# Replacements in an antibody Fv against a FimD/PapC C-terminal domain-containing protein

The target was a FimD/PapC C-terminal domain-containing protein from Enterobacter agglomerans.

Target sequence: MPTAGAIIPVKFKIRVGAKAIITLLQPDSTKVPFGSVVRISSDSGNEGIVDNDGKVYMSGLPPEGNLTVIGKTQSLKCPYHLIKNDEAHGLNFFTAKCK

Starting Fv, with heavy (HC) and light (LC) chains each numbered sequentially: VH: DVQLQESGPSLVKPSQTLSLTCSVTGDSIEFRGGSWIRKFPGNRLEYMGYVFLFGSIGYNPSLKSRISITRDTSKNQYYLDLNSVTTEDTATYYCANEIMNYWGQGTLVTVSA VL: DIVLTQSPATLSVTPGNSVSLSCRASQSVEIGVHWYQQKSHESPRLLIKAVDILESGIPSRFSGSGSGTDFTLSINSVETEDFGMYFCQQFYTSHRTFGGGTKLEIK

In silico complex, binder last:
């Protein structure tokens, strides 16, 4: 990758370790329920819990991948792709629709 | 690693307010949640309530009239206030993070005249 | 409140043998159950999330099963460090309730 003249950090583990507040939607576009457990599908030990309004804080996110929601009634898979244009505080905000 | 530690009085008189602090080190609580749990003599655990992302709060219905859970993100602390205590509030009080995989060491609070 | 009933209250076992601990909910909580261990003078330790997902750092001799109202924690080949209290917790509702616990003790 071209690192010459770019400010993009060469420390790629920080990008794998992104922080985000994620709004999770069920397939019917309703919010994932409060209390649902969310894990990074590629790192099952990295988990969060859904707060009100379908929101979860996650850290250690790869730039793209899937979240697994271990819901009350069903397990959901929620694909996401981070966009690298919100870096002011190192915290990403996005919505992921689960399948 | 995240560490949580409870602090506050070990002895409270009936009818007073029990006030506890949970100090968090190793991570910021700005976008984290915290819970309070107590363990009665006889090994019964009771979930007391939480403060989560953006300050959302929920309480155990049996405590709702006398409990307050708050936080101060600048001090990285959660707080528990329990009003009008009785001897039945004697317990070990724990704070924990939102997933409840990190717990404080617990603090024994005795309510006695 | 959703009541969780754990049985037996006390379970005596010789190290090396396997055990199963029961947790029954007063209404369906689907897969919304966690399991905790608490040893004397320690804080509770999360063992298993959402019925059967092992917490990082927990030995593989621990496992969980169940759904709806009936849940089981299994310990294959109990070791001496496993003695203590075991609690189930439902997270199906925001008011999370704990079971009454099972004491695992040496036979």
């Amino acid at each position: 990758m071209p690192t010459a003249g770019a400010i993009i950090p060469v420390k790629f583990k920080i990008r794998v370790g992104a922080k985000a507040i994620i709004t999770l939607l069920q397939p019917d576009s309703t919010k994932v329920p409060f209390g649902s457990v969310v894990r990074i599908s590629s790192d099952s030990g990295n988990e969060g819990i859904v707060d009100n309004d379908g929101k979860v804080y996650m850290s250690g996110l790869p730039p793209e991948g899937n979240l697994t929601v271990i819901g009350k009634t069903q397990s959901l898979k929620c694909p996401y792709h981070l966009i690298k244009n919100d870096e002011a505080h190192g915290l990403n905000f996005f919505t992921a629709k689960c399948k | 690693d995240v560490q949580l530690q409870e602090s506050g009085p070990s002895l409270v008189k009936p009818s007073q307010t029990l006030s506890l602090t949970c100090s968090v080190t190793g991570d910021s609580i700005e976008f984290r949640g915290g819970s309070w749990i107590r363990k009665f003599p006889g090994n019964r655990l009771e979930y007391m309530g939480y403060v989560f992302l953006f300050g959302s709060i929920g309480y155990n219905p049996s405590l709702k009239s006398r409990i307050s859970i708050t936080r101060d993100t600048s001090k990285n602390q959660y707080y528990l206030d329990l009003n009008s205590v009785t001897t039945e509030d004697t317990a070990t009080y724990y704070c924990a993070n939102e997933i409840m995989n990190y717990w404080g060491q617990g603090t024994l609070v005795t309510v006695s005249a | 409140d959703i009541v969780l009933t754990q049985s037996p209250a006390t379970l005596s076992v010789t190290p090396g043998n396997s055990v199963s601990l029961s947790c029954r909910a007063s209404q369906s909580v689907e897969i919304g159950v966690h399991w905790y261990q608490q040893k004397s003078h320690e804080s509770p330790r999360l063992l298993i999330k959402a019925v059967d997902i092992l917490e990082s750092g927990i030995p593989s001799r621990f496992s969980g099963s169940g759904s709806g109202t009936d849940f089981t924690l299994s310990i294959n080949s109990v070791e001496t460090e496993d003695f203590g209290m075991y609690f189930c917790q439902q997270f199906y509702t925001s008011h999370r309730t704990f079971g009454g616990g099972t004491k695992l003790e040496i036979k």

The structures and binding effects described here, however plausible, were computed rather than measured.

## LC A50->T

In silico, the affinity of LC A50->T was on par with that of the parent sequence, meaning the best design so far. In CDR-L2, alanine had only grazed target I70, whereas the larger threonine rested against it. The closer fit brought no evident benefit, and alanine stayed.

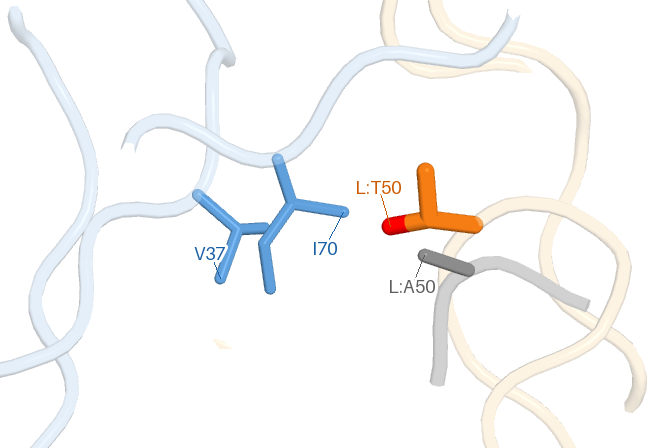
LC A50->T near target V37 and I70, with the old side chain in gray, the new one in orange and target residues in blue. Each close-up shows one of several predicted models, with close polar atoms joined by dashes; the text counts only contacts that most of the models share.

## LC F91->I

With LC F91->I in place, the target was predicted to be engaged about as well as by the parent sequence. This CDR-L3 phenylalanine lightly brushed target G35, and isoleucine brushed both F34 and G35. One loosely contacting hydrophobic residue apparently stood in for another, and phenylalanine was retained.

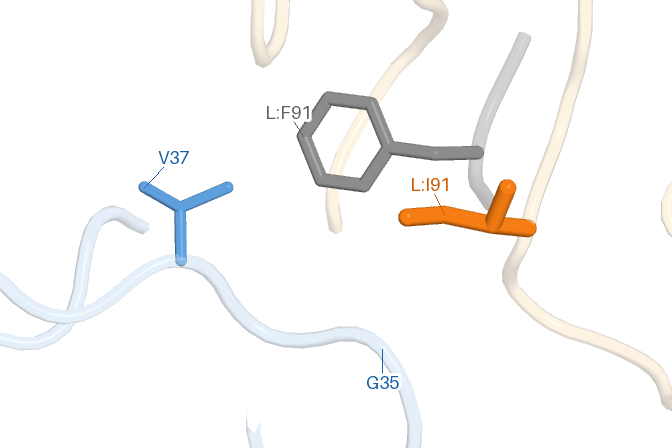
LC F91->I with target G35 and V37.

## LC I31->R

When LC I31->R was modeled, the complex was stabilized. Isoleucine in CDR-L1 had made only glancing contact with target G71 and K72, while arginine formed a main-chain hydrogen bond with the backbone of K72. Since the bond did not involve its side chain, arginine may have helped by favoring a suitable loop shape. This candidate became the parent sequence.

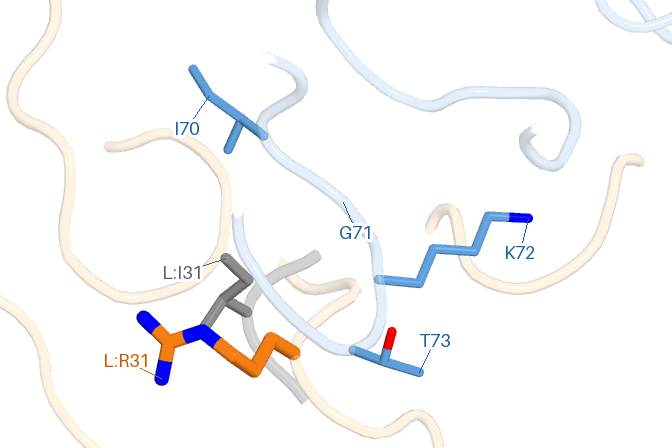
LC I31->R with target I70, G71, K72 and T73.

## LC S94->T

The LC S94->T candidate roughly kept its predicted affinity. Serine and threonine at this CDR-L3 position both lay against target F34, so the extra methyl group seemed to add little. The replacement was not carried forward.

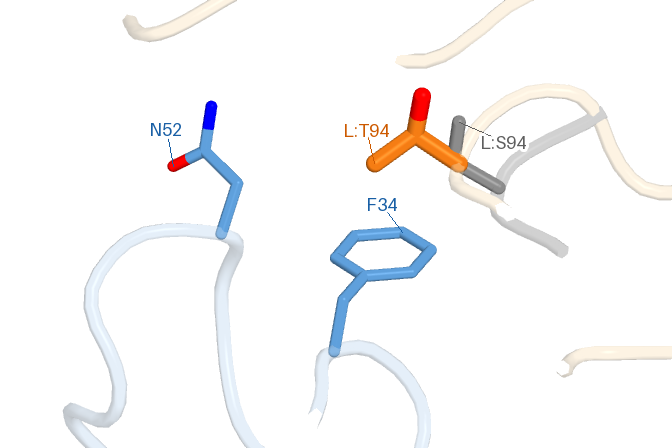
LC S94->T with target F34 and N52.

## HC F31->Y

With HC F31->Y, the binder was expected to bind about as tightly as before. Either aromatic ring in CDR-H1 nestled against target I21, Y57 and L91, and the added hydroxyl found no hydrogen-bond partner on the target. LC E30 lost contact with target T73 at no apparent net cost. Phenylalanine stayed.

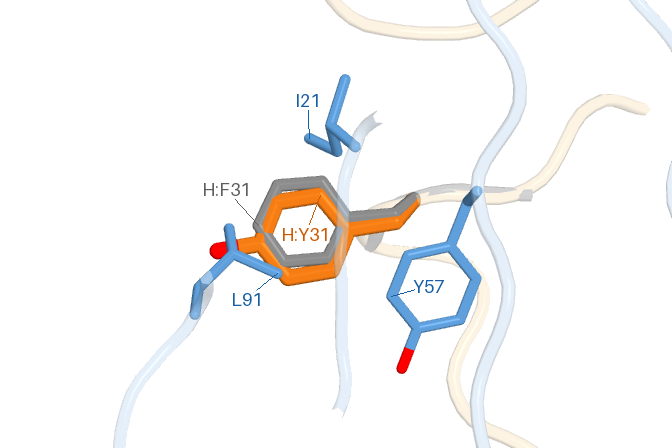
HC F31->Y with target I21, Y57 and L91.

## HC Y50->N

Introduced into the binder, HC Y50->N compromised the computed affinity. The CDR-H2 tyrosine had packed against target F34, but the short, polar asparagine made no lasting contact with the target. Losing this aromatic packing probably explained the decline, and tyrosine was kept.

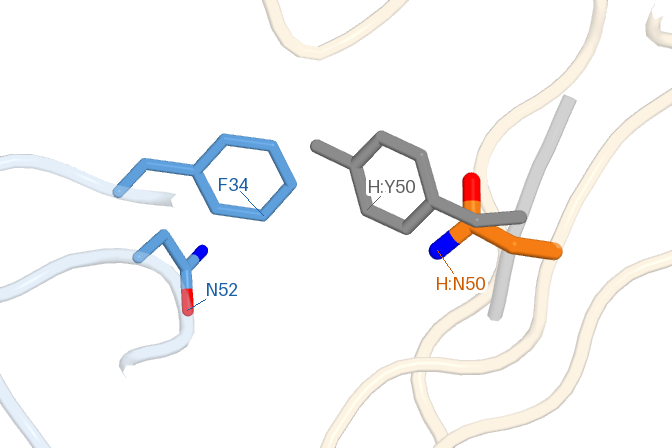
HC Y50->N with target F34 and N52.

## LC K49->P

In silico, the affinity of LC K49->P declined relative to the parent sequence. This framework lysine had formed a salt bridge with target E47, despite lying near the similarly charged target R39. Proline merely skimmed R39, and new packing of HC I99 against target I49 did not compensate. The missing salt bridge was a likely cause, though proline may also have strained the backbone. Lysine stayed.

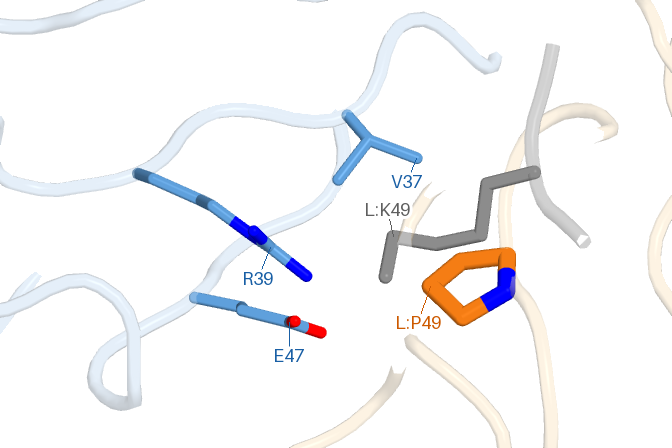
LC K49->P with target V37, R39 and E47.

## HC E98->A

With HC E98->A in place, the target was predicted to be engaged better than by the parent sequence. Both residues at this CDR-H3 position sat against target I49, so the contacts alone did not explain the gain. Alanine may have avoided the cost of burying a carboxylate beside a hydrophobic side chain. The replacement joined LC I31->R in the parent sequence.

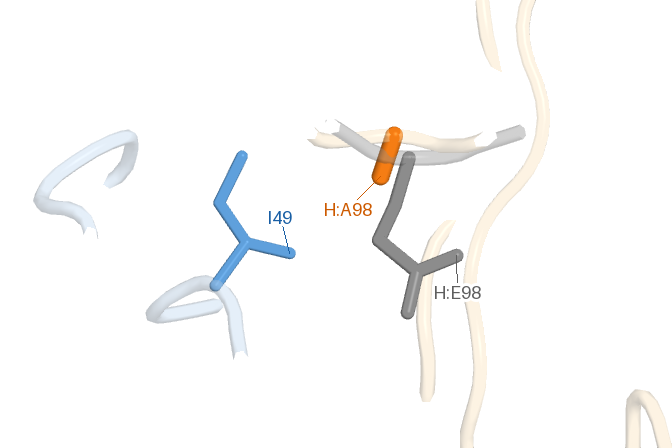
HC E98->A with target I49.

## LC G32->A

When LC G32->A was modeled, the stability of the complex was essentially unaffected. Alanine in CDR-L1 pressed against target K72, which glycine had scarcely reached, but LC Y92 stopped packing against that same lysine. The changes may have canceled out, and glycine was retained.

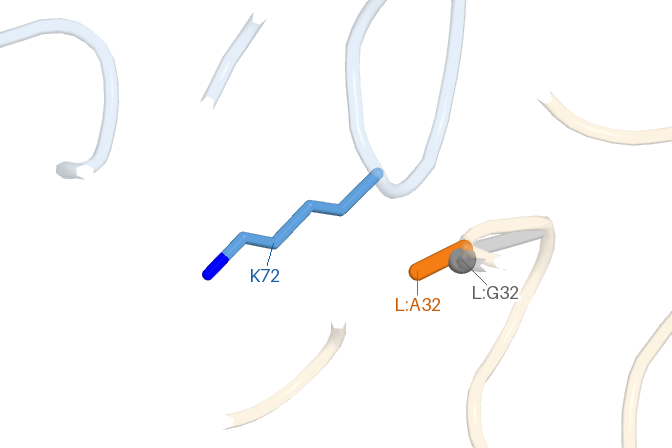
LC G32->A with target K72.

## LC F91->L

The LC F91->L candidate lost predicted affinity and was dropped. In the parent sequence, the CDR-L3 phenylalanine now leaned on target K72, whereas leucine held no steady contact. New packing of LC A50 against target I70 did not make up the difference. Isoleucine had been tolerated before the ring engaged K72, suggesting that this position had since become more demanding, although the shapes of isoleucine and leucine could also have mattered.

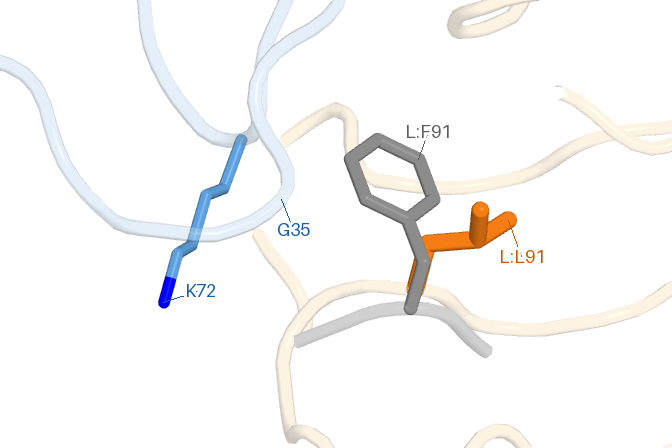
LC F91->L with target G35 and K72.

## LC F91->G

With LC F91->G, the binder was expected to bind far less tightly. Removing the side chain ended its packing against target K72, and the backbone hydrogen bond between LC R31 and K72 disappeared too. LC K49 was no longer close to target R39, but any relief from repulsion was insufficient. The larger penalty than with leucine suggested that bulk here also supported CDR-L1. Phenylalanine stayed.

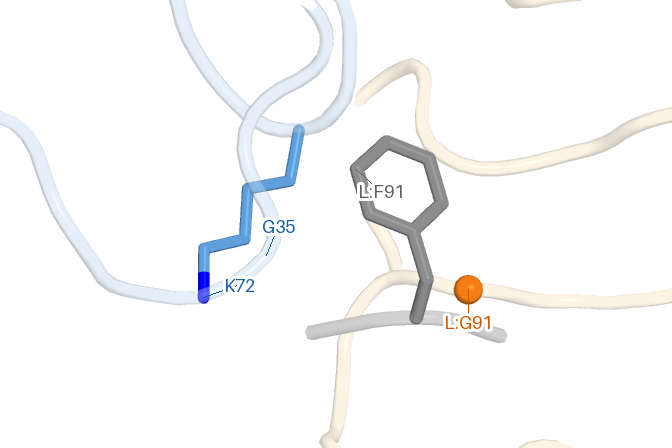
LC F91->G with target G35 and K72.

## LC S94->K

Introduced into the binder, LC S94->K improved the computed affinity. Lysine preserved the CDR-L3 contact with target F34 and added a hydrogen bond to target N52, plausibly because it reached farther than serine or threonine. Elsewhere, LC G32 gained a main-chain hydrogen bond with the backbone of target K72, and LC F91 settled against target G71, so the benefit may have been shared across both loops. This candidate became the parent sequence.

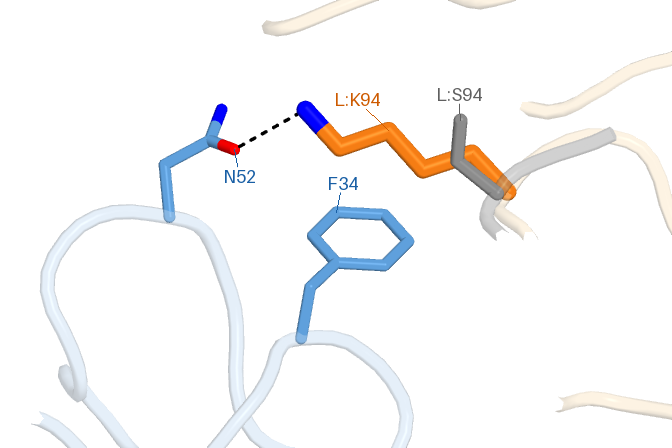
LC S94->K with target F34 and N52.

## HC F31->L

In silico, the affinity of HC F31->L fell below that of the parent sequence. Leucine in CDR-H1 still met target Y57 but gave up I21 and L91. HC L53 also lost its packing against target V56, as did HC I99 against target I49, and a new hydrogen bond from HC R32 to the backbone of target E47 did not offset the losses. Since tyrosine had been tolerated, this patch seemed to prefer a broad aromatic ring. Phenylalanine was kept.

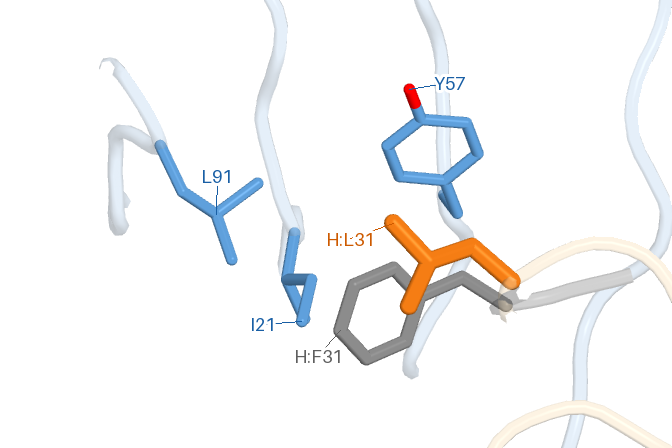
HC F31->L with target I21, Y57 and L91.

## LC R31->W

With LC R31->W in place, predicted engagement of the target was far worse than with the parent sequence. Tryptophan lay against target P33, and the backbone hydrogen bonds from LC positions 31 and 32 to target K72 were lost. LC F91 also came away from target G35 and G71. The bulky indole probably shifted how CDR-L1 met the target, disturbing its neighbors as well. Arginine stayed.

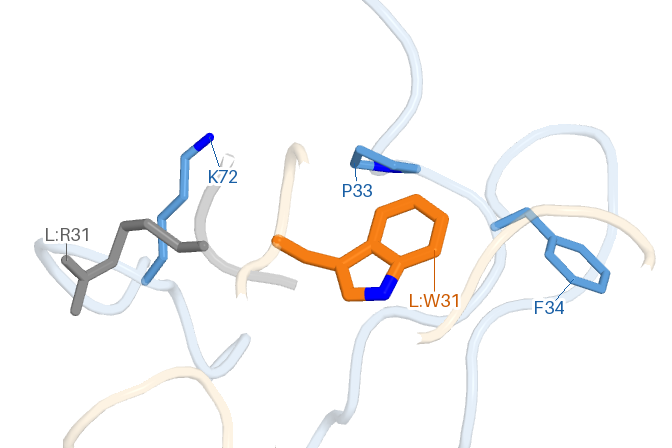
LC R31->W with target P33, F34 and K72, the old binder overlaid on the new pose.

## LC K49->Y

When LC K49->Y was modeled, the complex was destabilized. Tyrosine maintained this framework position's packing against target V37 and I70, but exchanged the salt bridge with target E47 for a hydrogen bond. HC N101 also gained a hydrogen bond to E47, while LC G32 lost its backbone bond to target K72 and LC F91 its packing against target G35. Together with the proline result, this suggested that the positive charge mattered. Lysine was retained.

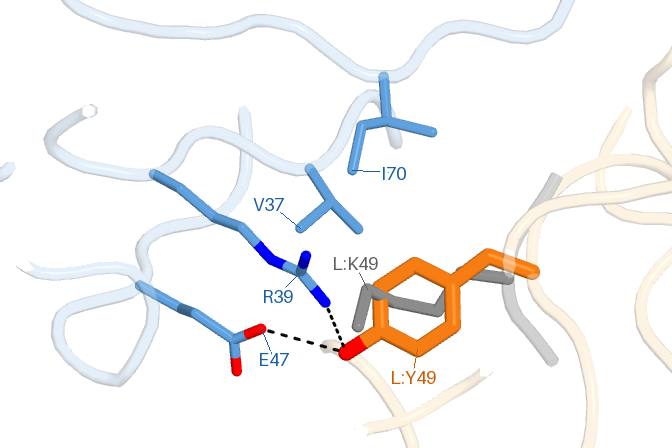
LC K49->Y with target V37, R39, E47 and I70.

## LC I31->R + HC E98->A + LC S94->K

The best design combined LC I31->R + HC E98->A + LC S94->K. It was predicted to bind far better than the starting Fv, and its interface was modeled with confidence.

Final sequence: VH: DVQLQESGPSLVKPSQTLSLTCSVTGDSIEFRGGSWIRKFPGNRLEYMGYVFLFGSIGYNPSLKSRISITRDTSKNQYYLDLNSVTTEDTATYYCANAIMNYWGQGTLVTVSA VL: DIVLTQSPATLSVTPGNSVSLSCRASQSVERGVHWYQQKSHESPRLLIKAVDILESGIPSRFSGSGSGTDFTLSINSVETEDFGMYFCQQFYTKHRTFGGGTKLEIK

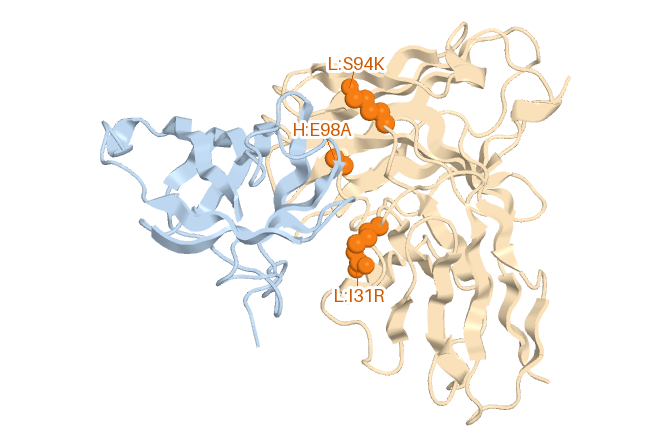
The whole final complex, with the target in pale blue, the binder in pale orange and the side chains that differ from the start as orange spheres.

On the heavy chain, the predictions favored an aromatic ring at HC 31 against target I21, Y57 and L91, tyrosine at HC 50 against target F34, and small, uncharged alanine over glutamate at HC 98 beside target I49. HC F52, L53 and S56 gathered around target D51, and HC I99 covered target V37 and E47 through I49, although no alternatives were tried at those positions.

On the light chain, they favored backbone pairing of LC R31 and G32 with target K72, with the bulky ring of LC F91 alongside. Lysine was preferred both at LC 49, where it paired with target E47, and at LC 94, where it spanned target F34 and N52.

The predictions disfavored leucine at HC 31, asparagine at HC 50, leucine or glycine at LC 91, tryptophan at LC 31, and uncharged proline or tyrosine at LC 49. Small additions at LC 32, 50 or 94 made little difference, while the largest predicted losses accompanied disruption of the backbone pairing with target K72.